User: The target is the HTH domain-containing protein from Staphylococcus lugdunensis, and I have a 63-residue minibinder to start from.
Target sequence: MMIDRQLKLVQLFLNNQSSYLTSDEIATYLNVSNRTARNDIKIVNMSLLAELIISVKAKGYTLNTARYTIEDIEAALQRFSLQDSNHLVQLGYRLLMHHTIVTLTDLEQQFCFTKRELLDYLERLRMWCDKFEVDIHIKKEKVLL
Starting binder: MTEEEREKYRRRIERYAKAIQYFLELVREAYRASGGKSDPELERIYREGQEKVEELQEAIDRQ

Co-folded model of the target and the binder:
Amino acid sequence: MMIDRQLKLVQLFLNNQSSYLTSDEIATYLNVSNRTARNDIKIVNMSLLAELIISVKAKGYTLNTARYTIEDIEAALQRFSLQDSNHLVQLGYRLLMHHTIVTLTDLEQQFCFTKRELLDYLERLRMWCDKFEVDIHIKKEKVLL
Amino acid sequence: MTEEEREKYRRRIERYAKAIQYFLELVREAYRASGGKSDPELERIYREGQEKVEELQEAIDRQ
């Protein structure tokens, strides 16, 4: 699972193709510590494309253009965006199309979400359901409509 | 069933049907984000949502 800062990190490298960026430069751009910037790179390499951002001794970090074209990277970003939209749609479908009571634990297991991810998606769904006086709320670990 | 209970039930079904119709617009937005390419999962979800709305409208009509 990637957060917006990590997607911004990938875009930074796309905007600086064929360049090397130090940990300090990345950390400054993202407004984080050097440790956080290095952790963000690890998460991108685990979540988006393996070995996408590589470290070159004495130069810094760069895109692995020997392994991936820019088109490969842009396609991966597109698939991630579609996957996030699909998660919201699938969660909405589960809650709206079935009348069974469901718990937070049930939804975490069904969708393989962390509790934080699940609560974020539920809040996003609640905001647009409110327009129709359909209230999605949580009481004693149950998601209620 | 009293007339008050019947009307309360009807309004609840109507709100639920409207929420599903709005949800179908979210499915359309996801389809547009894919560049309009066929996605069998989104197509299935959209079709089932339409069927659910029809089912709820029929339930209202039976009241």

Reply: Everything here, structures and binding outcomes alike, is estimated by computation; none of it has been measured.

User: Then take the starting binder as the parent. How is binding affected by Tyr16His, in helix 1?

Reply: It isn't, really; the mutant is predicted to bind about as well as the parent, which stays. Histidine keeps an aromatic ring but is smaller than tyrosine and lacks its phenol. Neither version settles into a reliable modelled pose, so there are no trustworthy contacts to explain the tie.

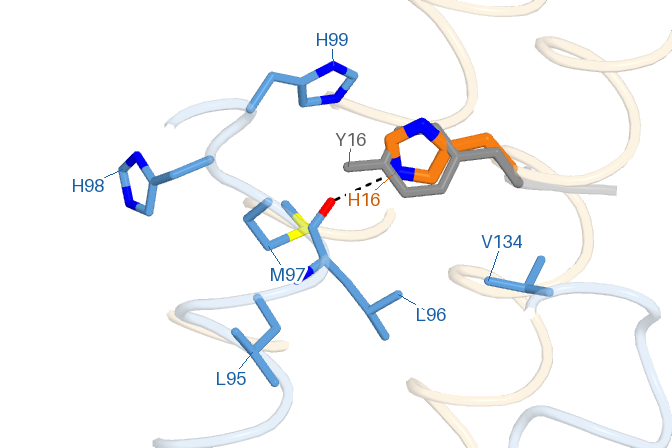
Close-up of Tyr16His, with the old side chain gray, the new one orange and target residues including Leu96, Met97 and His99 blue. These views use one predicted model apiece and draw its polar contacts as dashes; the description keeps to bonds found in a majority of the models.

User: Would you expect Lys18Arg, also in helix 1, to help this binder engage the target?

Reply: No, predicted engagement seems unaffected, and the parent is kept. The mutation swaps one positively charged side chain for another, so the character of the position hardly changes. With the binder's placement still uncertain, we can't say what either side chain touches.

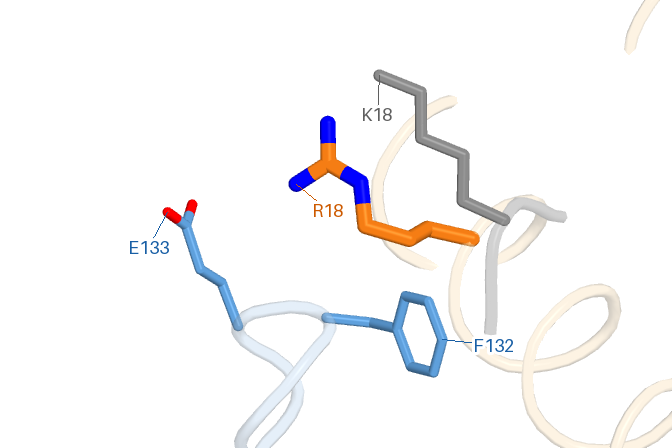
Close-up of Lys18Arg, with target residues Phe132 and Glu133.

User: Explain how Ala33Gly and Glu41Asp together change binding to the target.

Reply: They leave predicted binding as is, so neither mutation is carried forward. Ala33Gly, near the end of helix 1, removes a methyl group; glycine also tends to make a helix more flexible. Glu41Asp, early in helix 2, shortens an acidic side chain but keeps its charge. Both are small changes, though without a dependable pose their roles at the interface remain unknown.

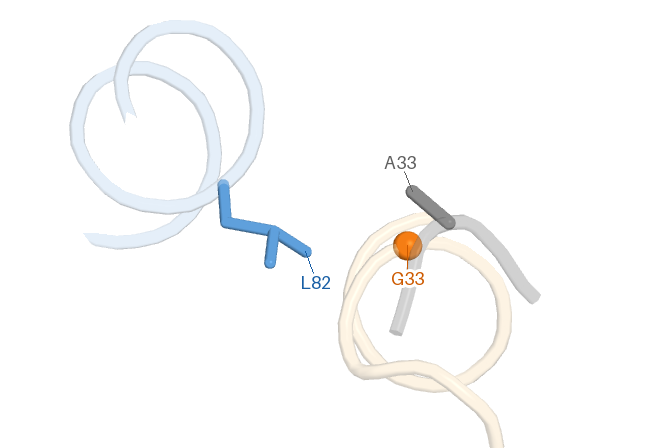
Close-up of Ala33Gly, with target residue Leu82.

User: Gain, loss or no change from Leu26Met in helix 1?

Reply: No change is predicted, and the parent remains. Leucine and methionine are both nonpolar and similar in size, methionine being the more flexible. That likeness may be why the swap is tolerated, but no reliable contacts are available to check it.

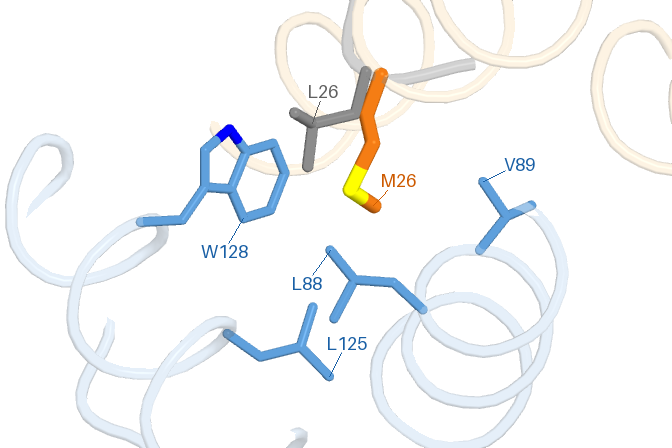
Close-up of Leu26Met, with target residues Leu88, Val89, Leu125 and Trp128.

User: Hey, Leu42Glu plus Glu48Tyr, both in helix 2: good idea or bad idea for binding?

Reply: Bad idea; predicted binding drops, and the parent stays. One mutation puts a negative charge where there was a greasy side chain, and the other replaces a negative charge with a large aromatic ring. Either could be to blame, or both. They were made together and neither design has a confident pose, so the loss can't be assigned.

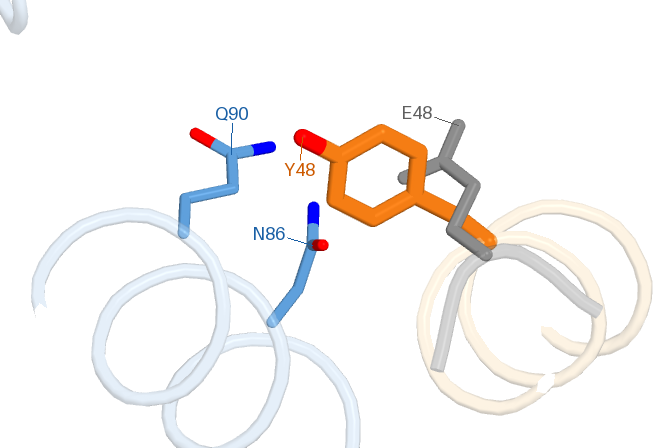
Close-up of Glu48Tyr, with the old binder laid onto the new pose and target residues Asn86 and Gln90.

User: How's binding affected by Lys52Arg, further along helix 2?

Reply: It isn't, by the prediction. The parent keeps its lysine. As at position 18, one long, positively charged side chain replaces another, and the models don't place either one well enough to name a partner on the target.

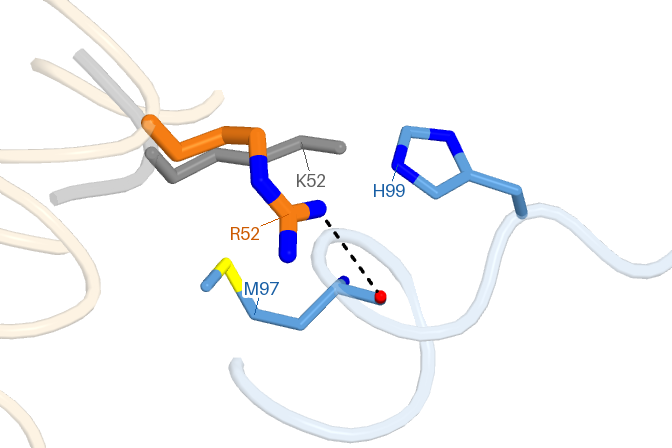
Close-up of Lys52Arg, with target residues Met97 and His99.

User: Would you expect Glu41Asp, this time alone, to help the binder engage the target?

Reply: No, predicted engagement again stays level, and the parent is unchanged. This fits the earlier double mutant: the shorter acid makes no visible difference with or without Ala33Gly. Its contacts are still unresolved.

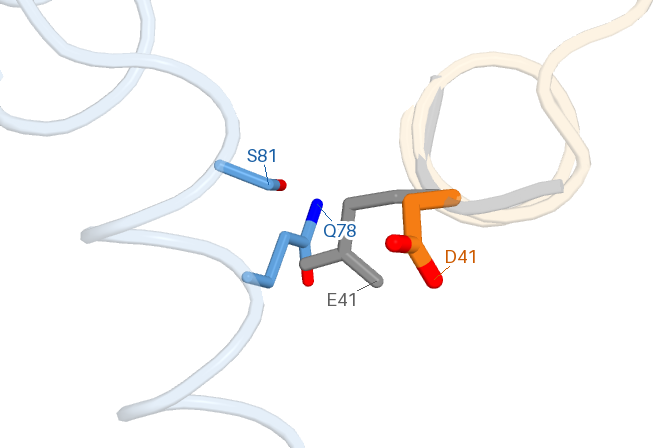
Close-up of Glu41Asp, with the old binder laid onto the new pose and target residues Gln78 and Ser81.

User: Explain how Ala19Ile in helix 1 changes binding.

Reply: It leaves predicted binding as is, so alanine stays in the parent. Isoleucine offers much more nonpolar surface, but extra grease helps only if it meets a suitable surface, and here no confident pose shows whether it does.

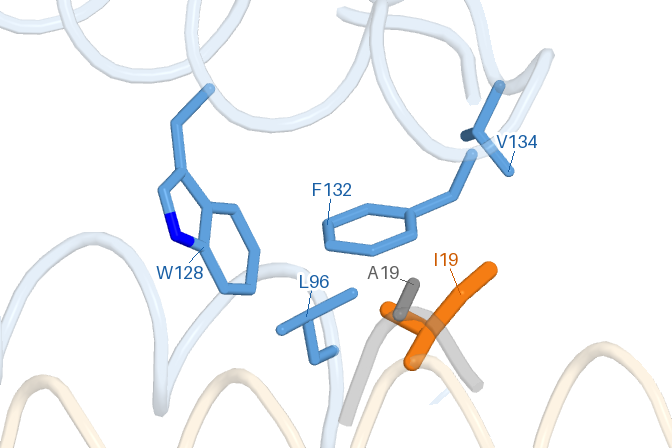
Close-up of Ala19Ile, with target residues Leu96, Trp128, Phe132 and Val134.

User: Gain, loss or no change from Tyr22Ala, also in helix 1?

Reply: Gain, and a large one in the predictions. This mutant becomes the new parent. It also brings a confident modelled pose, in which Ala22 sits against the target's Phe132 and its backbone hydrogen-bonds to the target's Trp128. The old tyrosine had no reliable contacts to compare, but a plausible reading is that its bulky ring suited this spot poorly, while alanine's small side chain lets the helix come close.

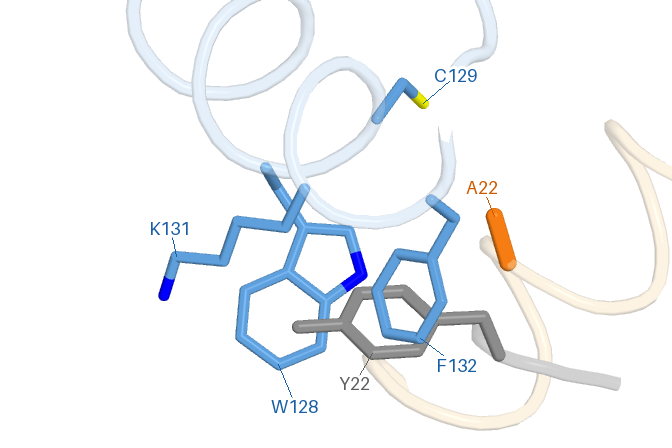
Close-up of Tyr22Ala, with target residues Trp128, Cys129, Lys131 and Phe132.

User: With Tyr22Ala in the parent, hey, Glu48Phe: good idea or bad idea for binding?

Reply: Bad idea; predicted affinity falls, and Glu48 is kept. In the parent, this helix 2 glutamate hydrogen-bonds to the target's Tyr93 and rests against it. Phenylalanine still packs on Tyr93 and adds Met97, while the binder's Ile20 and Phe23 also gain contact with Met97. Yet phenylalanine can't replace the side-chain hydrogen bond, and that loss probably outweighs the added nonpolar contact.

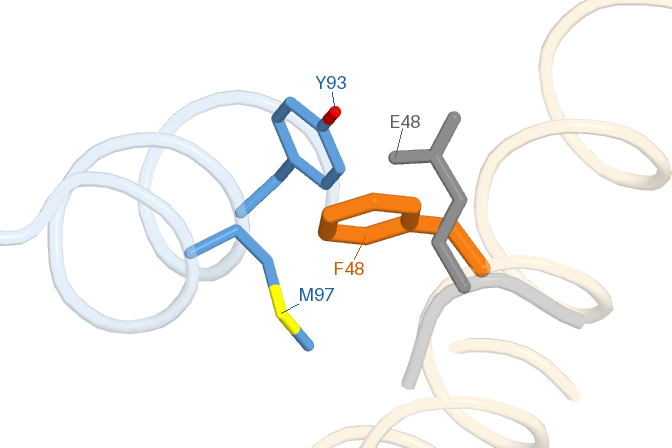
Close-up of Glu48Phe, with target residues Tyr93 and Met97.

User: How's binding affected by Ala19Gly and Phe23Leu together, both in helix 1?

Reply: Positively, and by a wide margin in the predictions; the double mutant is the new parent. Before the change, Phe23 spread over the target's Val89, Gly92, Tyr93 and Leu96, and Ala19 packed on Val134. Leu23 keeps only Gly92 and Tyr93, and Gly19 makes just faint contact with Leu96 and Val134. Elsewhere, the binder's Tyr16 shifts its hydrogen bond from the backbone of Leu96 to that of Met97, Ile20 gains Met97, and Lys18 no longer packs on Val134. Perhaps the smaller side chains allow a better overall fit, but the contact list alone doesn't account for so large a gain, and the two mutations can't be credited separately.

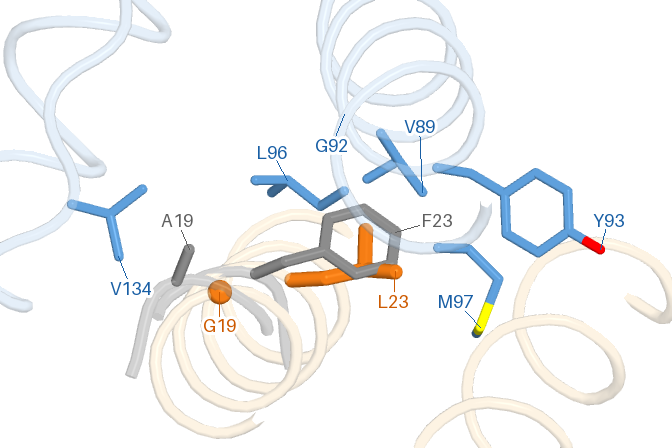
Close-up of Phe23Leu and Ala19Gly, with target residues including Val89, Tyr93, Met97 and Val134.

User: From that parent, would you expect Gln21Arg in helix 1 to help engagement?

Reply: No, predicted engagement seems unaffected, and glutamine stays. Gln21 only grazes the target's Phe132, and so does arginine. The new positive charge finds no listed partner, which probably explains why it earns nothing.

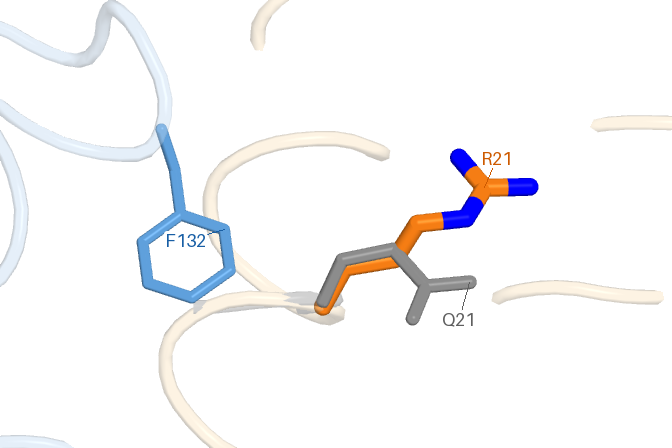
Close-up of Gln21Arg, with target residue Phe132.

User: Explain how Lys18Arg changes binding now that there is a pose to look at.

Reply: It leaves predicted binding as is, and the parent keeps lysine. Lys18 forms a salt bridge with the target's Glu133, in a loop. Arg18 instead hydrogen-bonds to the backbone of Phe132 and Glu133 and packs on Glu133. The two sets of polar contacts seem to be worth about the same.

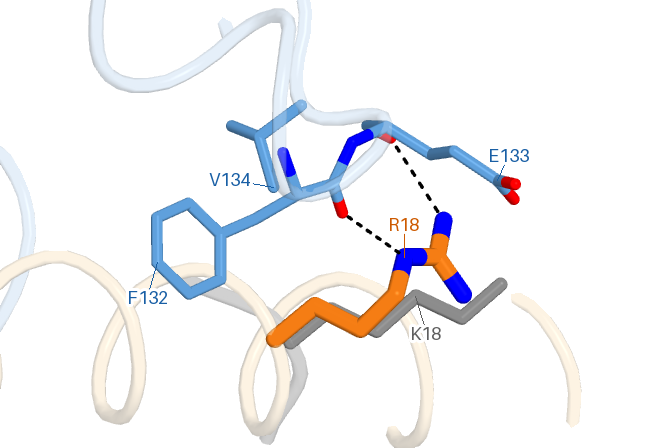
Close-up of Lys18Arg, with target residues Phe132, Glu133 and Val134.

User: Gain, loss or no change from Leu23Tyr?

Reply: Loss, and a large one in the predictions; Leu23 stays in the parent. Tyrosine actually touches more: it adds Val89, Leu96 and Met97 to leucine's Gly92 and Tyr93, plus a hydrogen bond to the backbone of Val89. But other binder contacts disappear: Tyr16's hydrogen bond to the backbone of Met97, Ala30's packing on Ser85 and Ile45's on Val89. The larger, more polar side chain may gain its own contacts at the expense of its neighbors'.

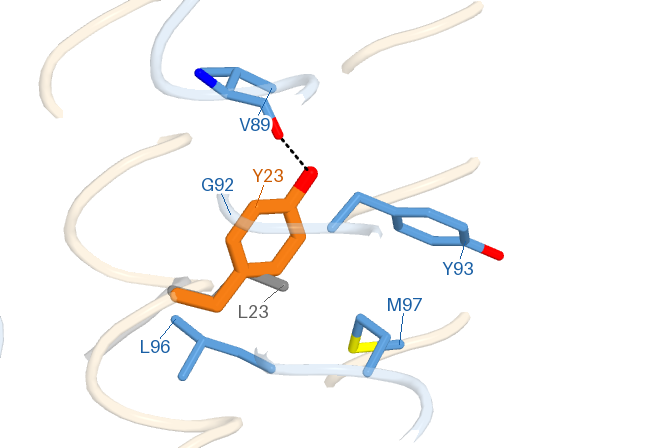
Close-up of Leu23Tyr, with target residues Val89, Gly92, Tyr93, Leu96 and Met97.

User: Hey, Gln21Arg with Gly49Ala in helix 2: good idea or bad idea for binding?

Reply: Neither, really. Predicted binding holds steady, and the parent is retained. Arg21 still only skims Phe132, as it did alone, and residue 49 has the same slight contact with Met97 as glycine or alanine. Ala30 loses its packing on Ser85, without a visible cost overall. Both positions seem to lie at the margin of the interface.

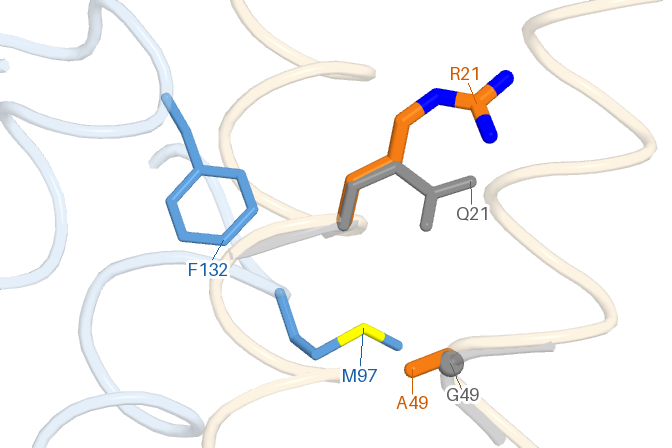
Close-up of Gln21Arg and Gly49Ala, with target residues Met97 and Phe132.

User: How's binding affected by Leu23Lys together with Arg44Gly in helix 2?

Reply: Negatively, and severely, by the prediction; the parent stands. Leu23 packs on Gly92 and Tyr93, while Arg44 makes only slight contact with Tyr93. In the mutant, the confident pose is gone. Placing a charged lysine where a nonpolar side chain had packed is a likely cause, but Arg44Gly came along with it, so the blame isn't isolated.

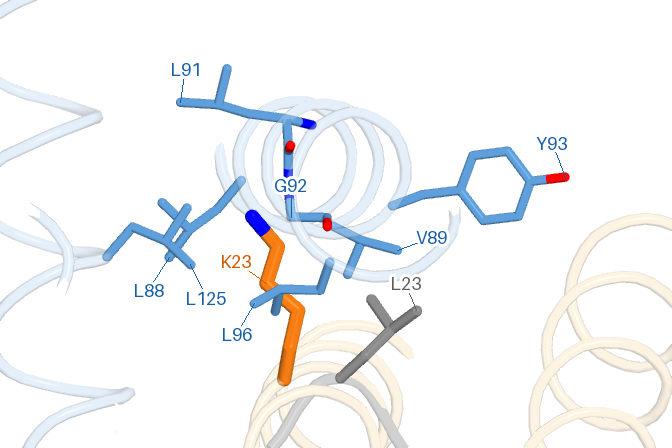
Close-up of Leu23Lys, with the variant laid onto the earlier design's pose and target residues including Val89, Gly92, Tyr93 and Leu96.

User: So which design comes out on top?

Reply: The parent carrying Ala19Gly, Tyr22Ala and Phe23Leu, predicted to bind far better than the starting binder.
Final binder: MTEEEREKYRRRIERYAKGIQALLELVREAYRASGGKSDPELERIYREGQEKVEELQEAIDRQ

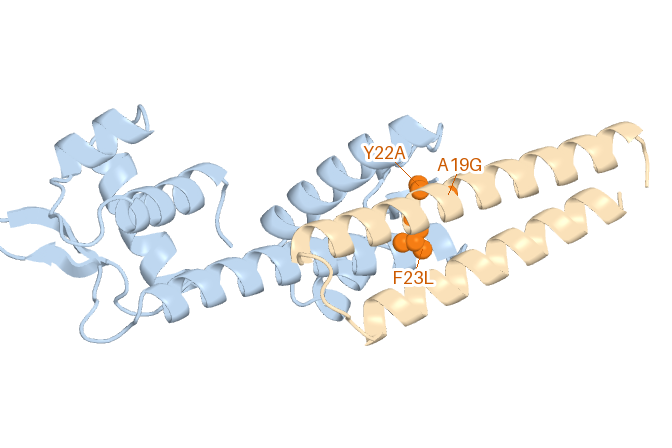
The whole final complex, with the target pale blue, the binder pale orange and the side chains that differ from the start shown as orange spheres.

User: What does this target want from a binder?

Reply: The predictions favor two helices on a largely nonpolar surface, with polar contacts around it. In helix 1, position 22 wants a small side chain beside Trp128 and Phe132; tyrosine there fares far worse. Position 23 favors leucine against Gly92 and Tyr93. Tyrosine is strongly disfavored, and phenylalanine and lysine also look poor, though each of those was compared alongside a second mutation.

Nearby, Leu26 packs on Leu88, Val89 and Trp128, while Val27, Leu42 and Ile45 all meet Val89. Nonpolar side chains suit these places, and a charge at 42 is a risk, though that evidence comes from a double mutant without a confident pose.

For polar contacts, position 18 wants a positive charge near Glu133, and lysine or arginine will do. Glu48 is worth keeping for its hydrogen bond to Tyr93, since phenylalanine's extra packing doesn't make up for losing it. Tyr16 hydrogen-bonds to the backbone of Met97 and packs on His99, but histidine was tried there only before a confident pose existed, so its need for tyrosine is unsettled.

Avoid judging a mutation by its contact count alone: Leu23Tyr touches more of the target and is still predicted to bind far worse.